Designing a nanobody against a plant cysteine proteinase inhibitor

Target, a cysteine proteinase inhibitor from Mesangiospermae: MAEANGERPARKLGGVRDAPAGRENDLEAIELARFAIAEHNSKTNAMLEFERLVKVRQQVVAGTMHHFTVEVKEAGGAKKLYEAKVWEKVWENFKQLQSFEPVGDAAAA

Starting nanobody, numbered sequentially along the chain: QVQLQESGGGLVQAGGSLRLSCVASGRNFSEREMVWFRQAPGKERKFVAAILGDQTNYAESVKGRFTISRDNAKNTVHLQMNSLKPEDTAVYYCHSYLLFRKPHYWGKGTQVTVSS

This is the structural model for those sequences.
């Protein structure tokens, strides 16, 4: 509930924002999304297979926190959506998976 | 294809203020992440502050004293530096990139010297 005085509308400064349209097809974005899946598989002994990069959002940190919505195929063949958070510092050639969590279906789109 | 030119550095007494500017050439300025770094003599280049759209982030050592801002009409990013300390002495570099693009651009740097 926002007060009329002194507060911005519901949008928060420093929050997560959509990447410009078309970033889901960017090869380097897809490479980072594949990195996230590989890291998750290694950490959890999972066998998720990349299907497509559905959504890219970004958050300014010391570097960039990428929020990827990825469609993957699970070992039984089911397709599911996950959100991966990847911290990147391009000036250090550094990347690190921060989280990898299931999300709801994107089928309504 | 982006050129970055910093200005506003100089010598200032501790407790003083300076305002750095970085003018960027080229297209898509409003989509670029703009970052200030600093490098003290003999030290590695360190992150200072970043701005992407209306989002900002700061190194802990400068929070509350430095403010990053951008003027998209003039393709310019600023770093307002207040309450300067001798440990803020460094060459300050402007850095620019579009996310997911290989070319990253650096300015030549501007010297900031804070005397006690």
């Amino acid at each position: 509930m926002a007060e009329a005085n002194g507060e911005r509308p519901a949008r928060k400064l420093g929050g997560v924002r959509d990447a410009p349209a078309g970033r889901e097809n960017d090869l380097e974005a897809i490479e980072l999304a594949r990195f996230a899946i590989a890291e998750h598989n290694s950490k959890t002994n999972a066998m998720l297979e990349f299907e497509r990069l559905v959504k890219v959002r970004q958050q300014v940190v010391a570097g960039t926190m990428h929020h990827f919505t990825v469609e993957v195929k699970e070992a039984g063949g089911a397709k599911k959506l996950y959100e991966a958070k990847v911290w990147e510092k391009v000036w250090e050639n550094f990347k690190q998976l921060q989280s990898f969590e299931p999300v709801g279906d994107a089928a309504a789109a | 294809q982006v050129q970055l030119q910093e200005s506003g550095g100089g010598l200032v007494q501790a407790g003083g203020s300076l305002r750095l500017s970085c003018v960027a050439s080229g297209r898509n300025f409003s989509e670029r992440e703009m970052v200030w770094f600093r490098q003290a003599p003999g030290k590695e280049r360190k992150f200072v502050a970043a701005i992407l759209g209306d989002q900002t982030n700061y190194a802990e050592s400068v929070k509350g004293r430095f403010t990053i801002s951008r003027d998209n009409a003039k393709n310019t990013v600023h770093l307002q530096m207040n309450s300067l300390k001798p440990e803020d002495t460094a060459v300050y570099y402007c850095h620019s990139y579009l996310l997911f693009r290989k070319p990253h651009y650096w300015g030549k740097g501007t010297q900031v010297t804070v005397s006690s």

All structures and binding outcomes here are computed predictions, not laboratory measurements.

1. Q: Would L52F hurt how this binder sticks to the target? A: Yes, it's predicted to hurt. Binder L52, in CDR2, rests against target V60 and hydrogen-bonds through its backbone to target R17. The F52 design cannot be placed reliably, so it is only an inference that the ring is too bulky.

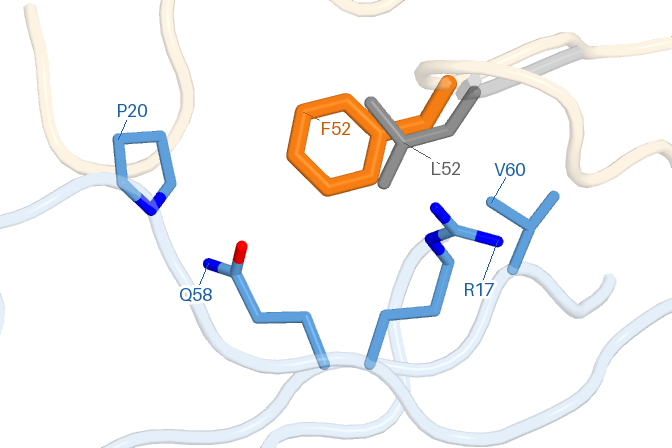
L52F near target R17, Q58 and V60, with the old side chain gray, the new one orange and target residues blue. The close-ups each come from a single predicted structure, whose polar contacts are dashed; the description keeps to bonds found in a majority of the models.

2. Q: Does F100N improve binding, or is it a liability? A: It's a predicted liability. Binder F100, in CDR3, nestles among target R23, E28, A29, L32, V56, H66 and F68. No dependable complex emerges with asparagine, which is probably too small and polar for this partly hydrophobic pocket.

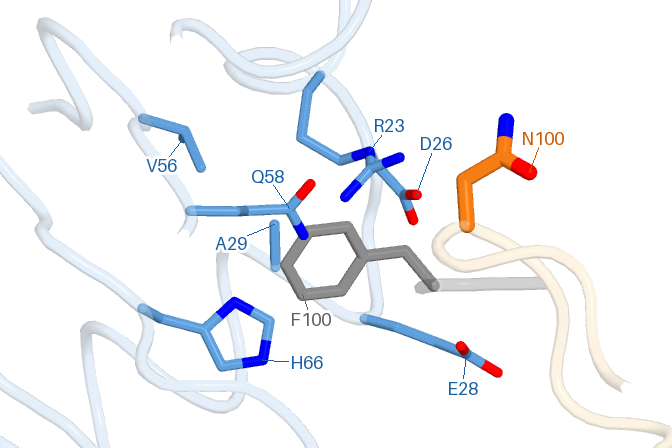
F100N with target R23, E28, A29, V56 and H66.

3. Q: Which direction does affinity move with L52V? A: Nowhere much; predicted affinity stays about level. Valine keeps the contact with target V60 but loses the backbone bond to R17. Other contacts shift, including a new backbone bond from binder L99 to target R23, and may compensate. The starting design remains the current lead.

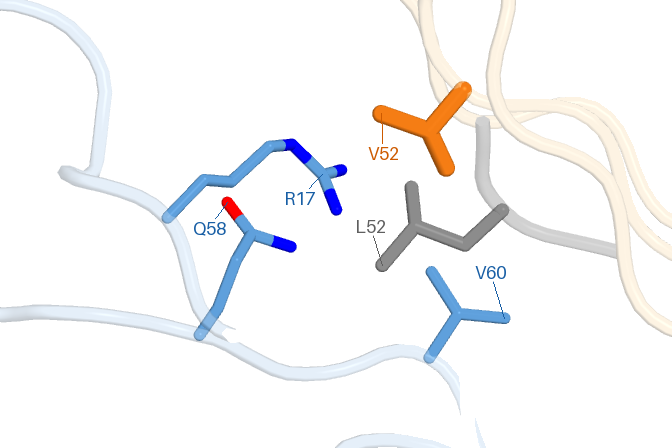
L52V with target R17, Q58 and V60.

4. Q: With E33M, does the binder become less sticky toward the target? A: No, it's predicted to become stickier. This CDR1 position trades a hydrogen bond to target T64 for packing against target V60, suggesting that nonpolar contact is worth more here. Binder Y97 also loses its bond to T64, and binder N57 moves its hydrogen bond from the backbone of target V61 to that of A62. E33M is carried forward in the current lead.

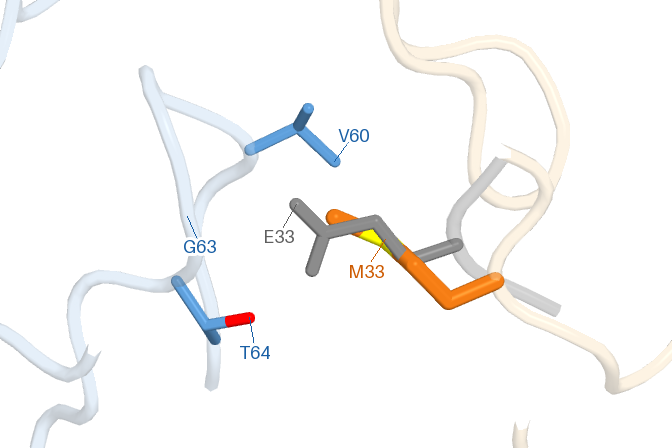
E33M with target V60, G63 and T64.

5. Q: What's the likely effect of M33Q? A: A predicted loss in binding. Glutamine gives up target V60 to hydrogen-bond with target T64 and the G63 backbone, and binder Y97 regains its T64 bond. These bonds may not repay the cost of taking polar groups out of water, so M33 stays.

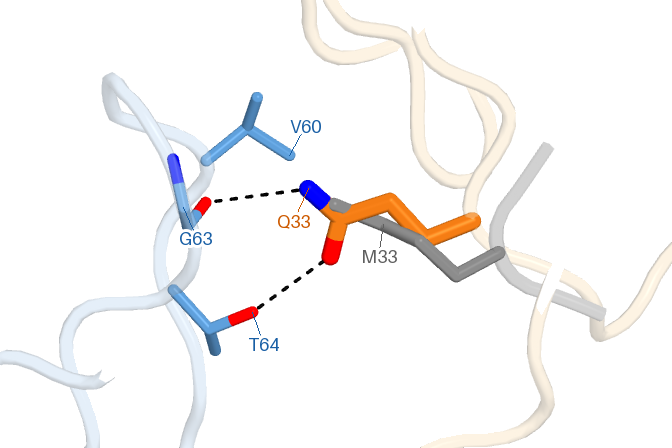
M33Q with target V60, G63 and T64.

6. Q: Would L99H hurt binding? A: Yes, it's predicted to hurt badly. In the current lead, binder L99 in CDR3 lies against target Q58 and bonds through its backbone to target R23. Histidine leaves the binding arrangement uncertain; its rigid, polar ring may fit poorly here.

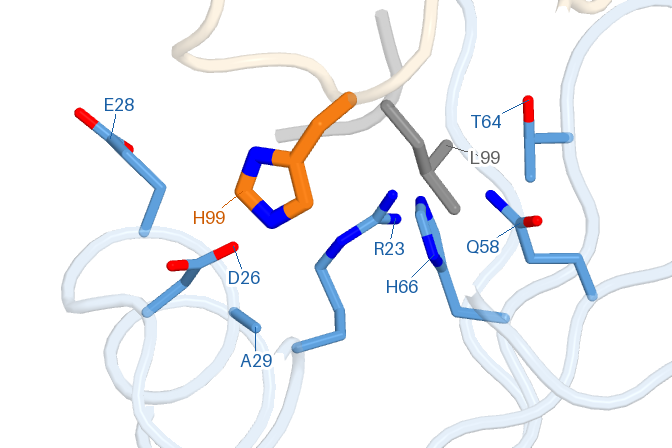
L99H with target R23, Q58, T64 and H66.

7. Q: Does L99R improve binding, or is it a liability? A: It's a serious liability in the prediction. No reliable structure shows what becomes of leucine's contacts with target R23 and Q58. A long, positive side chain could be both crowded and repelled near R23.

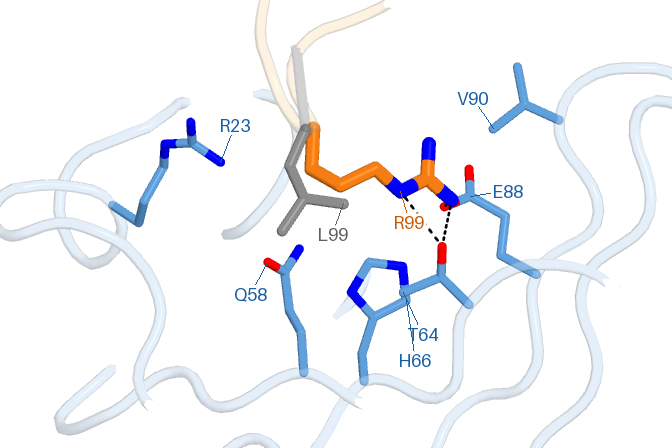
L99R with target R23, Q58, T64, H66 and E88.

8. Q: Which direction does affinity move with F100S? A: Sharply downward, as predicted. The binder's position becomes uncertain, and tiny, polar serine presumably cannot replace the ring's broad contact with target A29, L32, V56, F68 and their neighbors.

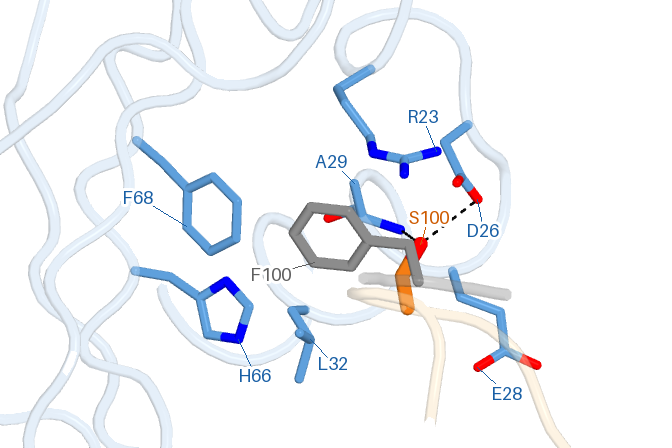
F100S with target A29, L32, H66 and F68.

9. Q: With L52I, does the binder become less sticky? A: Yes, it's predicted to be less sticky. Binder L52 now touches target Q58 as well as V60, while the isoleucine design has no trustworthy placement. The contacts don't explain the loss, and branching near the backbone is not a sufficient reason, since valine is tolerated in the starting design.

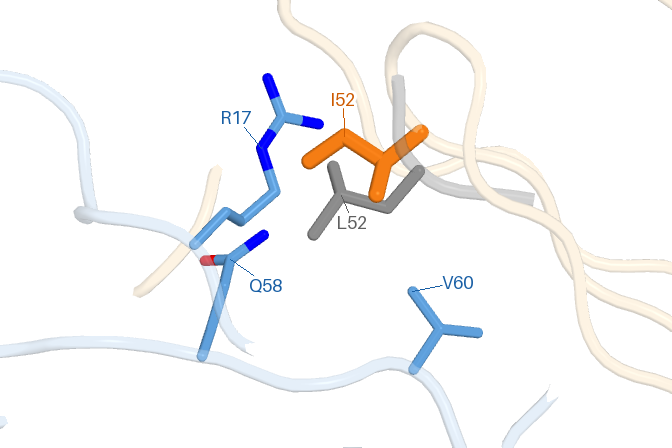
L52I with target R17, Q58 and V60.

10. Q: What's the likely effect of F100L? A: A loss in binding is expected. Leucine still meets target A29 and H66 but loses the ring's other contacts, including L32, V56 and F68. A new contact between binder K102 and target E28 does not make up the difference. Hydrophobicity alone seems insufficient without phenylalanine's size and flat shape.

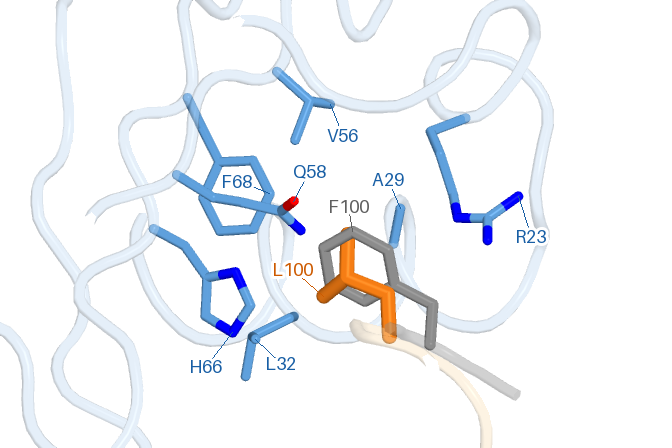
F100L with target A29, L32, V56, H66 and F68.

11. Q: Would L99F hurt how this binder sticks? A: Yes, binding is predicted to weaken. The complex is too uncertain to tell whether the contacts with target R23 and Q58 survive. Phenylalanine is nonpolar like leucine, so bulk or shape is the likelier problem.

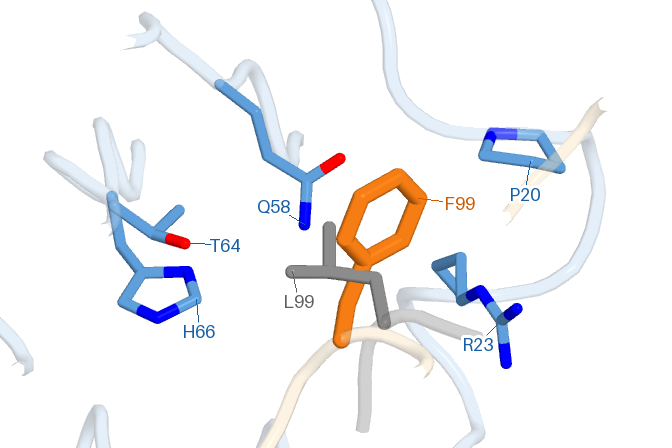
L99F with target R23, Q58, T64 and H66.

12. Q: Does R101K improve binding, or is it a liability? A: Neither; it's predicted to be about neutral. At this CDR3 position, lysine keeps arginine's salt bridge to target D26 and likewise sits near the positive target R23. Either positive side chain appears to serve, and the current lead keeps R101.

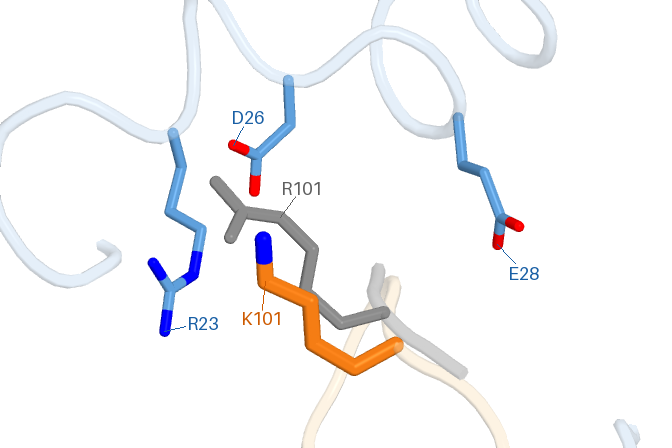
R101K with target R23, D26 and E28.

13. Q: Which direction does affinity move with Y97T? A: Predicted affinity moves downward. Threonine at this CDR3 position still touches target V90, but offers less surface than tyrosine's ring. Binder M33 also slips from target V60 to G63, and either change may contribute.

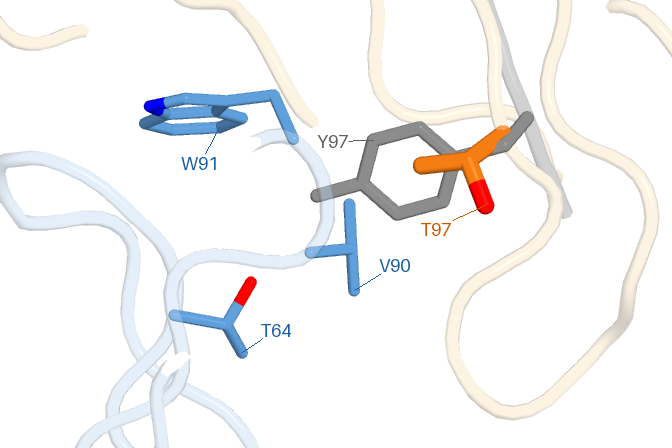
Y97T with target T64, V90 and W91.

14. Q: With L99V, does the binder become less sticky? A: No, it's predicted to become much stickier. Leucine's packing against target Q58 and backbone bond to R23 give way to glancing contact with target R23, Q58, T64 and H66. These contacts don't explain the gain, though a smaller side chain might let the loop settle with less strain. The current lead is now E33M/L99V.

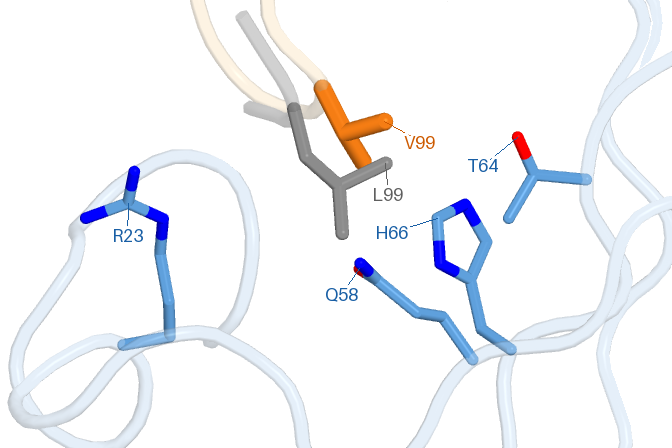
L99V with target R23, Q58, T64 and H66.

15. Q: What's the likely effect of R101D? A: A loss in predicted binding. Aspartate removes the like-charge pairing with target R23 but only grazes that residue, and it forfeits the salt bridge to target D26. Binder F47 also loses contact with target W91, and binder N57 its bond to target A62. Attraction to D26 plausibly matters more than repulsion from R23.

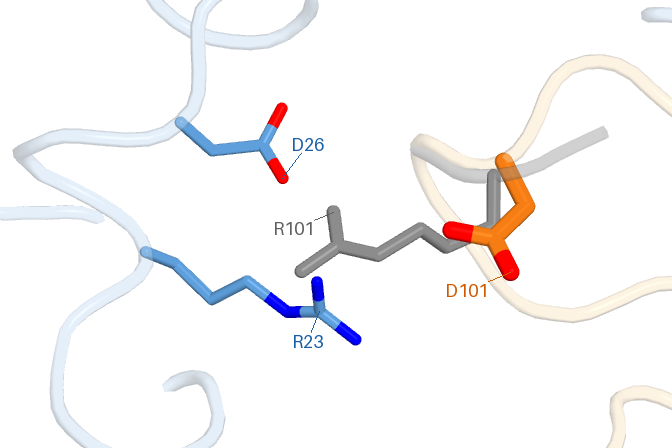
R101D with target R23 and D26.

16. Q: Would A50Y hurt binding? A: Yes, it's predicted to hurt a great deal. Binder A50, in CDR2, just brushes target V60 and V61, and tyrosine yields no well-defined complex. Alanine's light contact probably does not mean there is room for a ring.

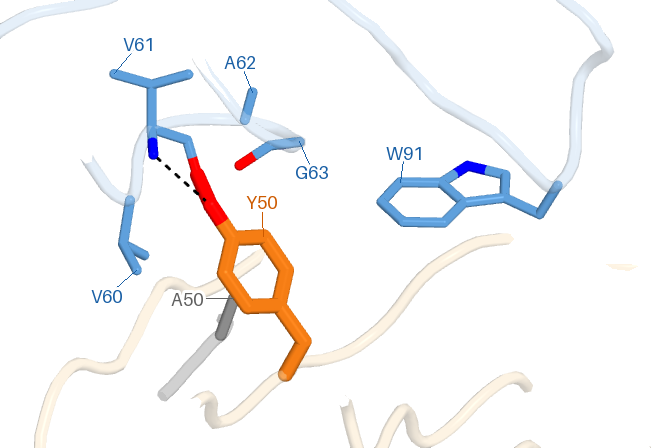
A50Y with target V60, V61, A62 and W91.

17. Q: Does Y97S improve binding, or is it a liability? A: It's a large predicted liability. Serine hardly reaches target V90, which tyrosine leans against, and binder M33 again shifts from target V60 to G63. Binder H95 and H104 gain contact with target W91 without rescuing the design. Together with Y97T, this suggests that the smaller the side chain, the greater the loss.

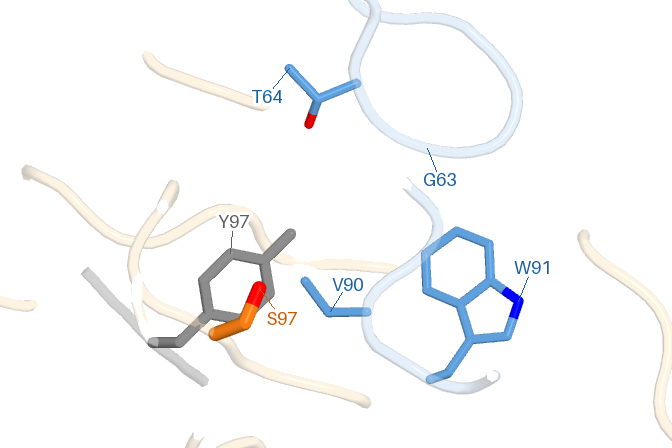
Y97S with target G63, T64, V90 and W91.

18. Q: Which direction does affinity move with H104Q? A: Upward, according to the prediction. Glutamine at this CDR3 position keeps histidine's contact with target V90 and adds a hydrogen bond to its backbone, which the flexible amide may reach more easily. Binder Y97 also gains contact with target W91, and binder K102 forms a salt bridge with target E28. H104Q joins the current lead.

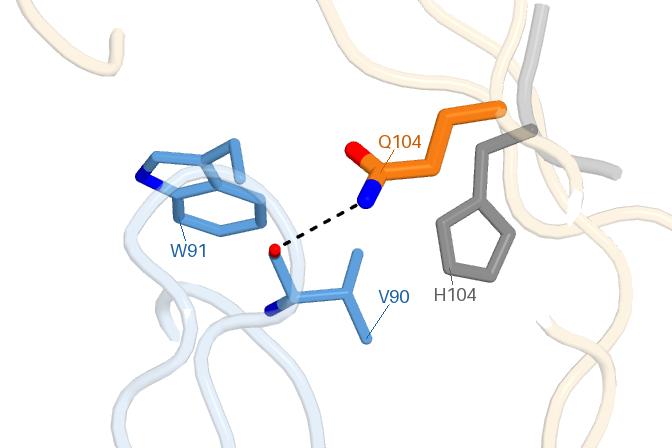
H104Q with target V90 and W91.

The best design overall is E33M/L99V/H104Q, predicted to bind far better than the start: QVQLQESGGGLVQAGGSLRLSCVASGRNFSERMMVWFRQAPGKERKFVAAILGDQTNYAESVKGRFTISRDNAKNTVHLQMNSLKPEDTAVYYCHSYLVFRKPQYWGKGTQVTVSS

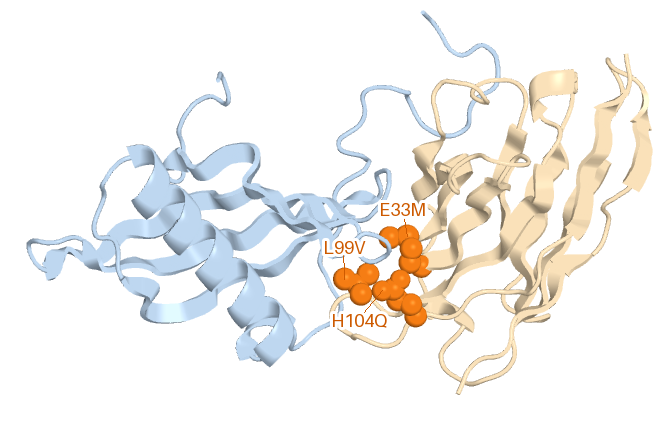
The whole final complex, with the target pale blue, the binder pale orange and the side chains of E33M/L99V/H104Q as orange spheres.

For this target, the predictions favor a binder that covers its nonpolar patches. Binder F100 fills the pocket around target A29, L32, V56, H66 and F68, and outperforms every smaller residue tried. Binder M33 and L52 supply aliphatic contact with target V60, alongside binder Q55 and N57. Target V90 and W91 are best met by a large side chain such as binder Y97, supported by framework F37 and F47 and a hydrogen-bonding Q104. Compact valine is preferred at binder position 99, and a positive charge at 101, facing target D26.

The predictions argue against shrinking binder residues 97 or 100, putting a ring at 50, 52 or 99, and using isoleucine at 52, arginine at 99 or aspartate at 101. At binder position 33, they favor keeping nonpolar packing over trading it for hydrogen bonds.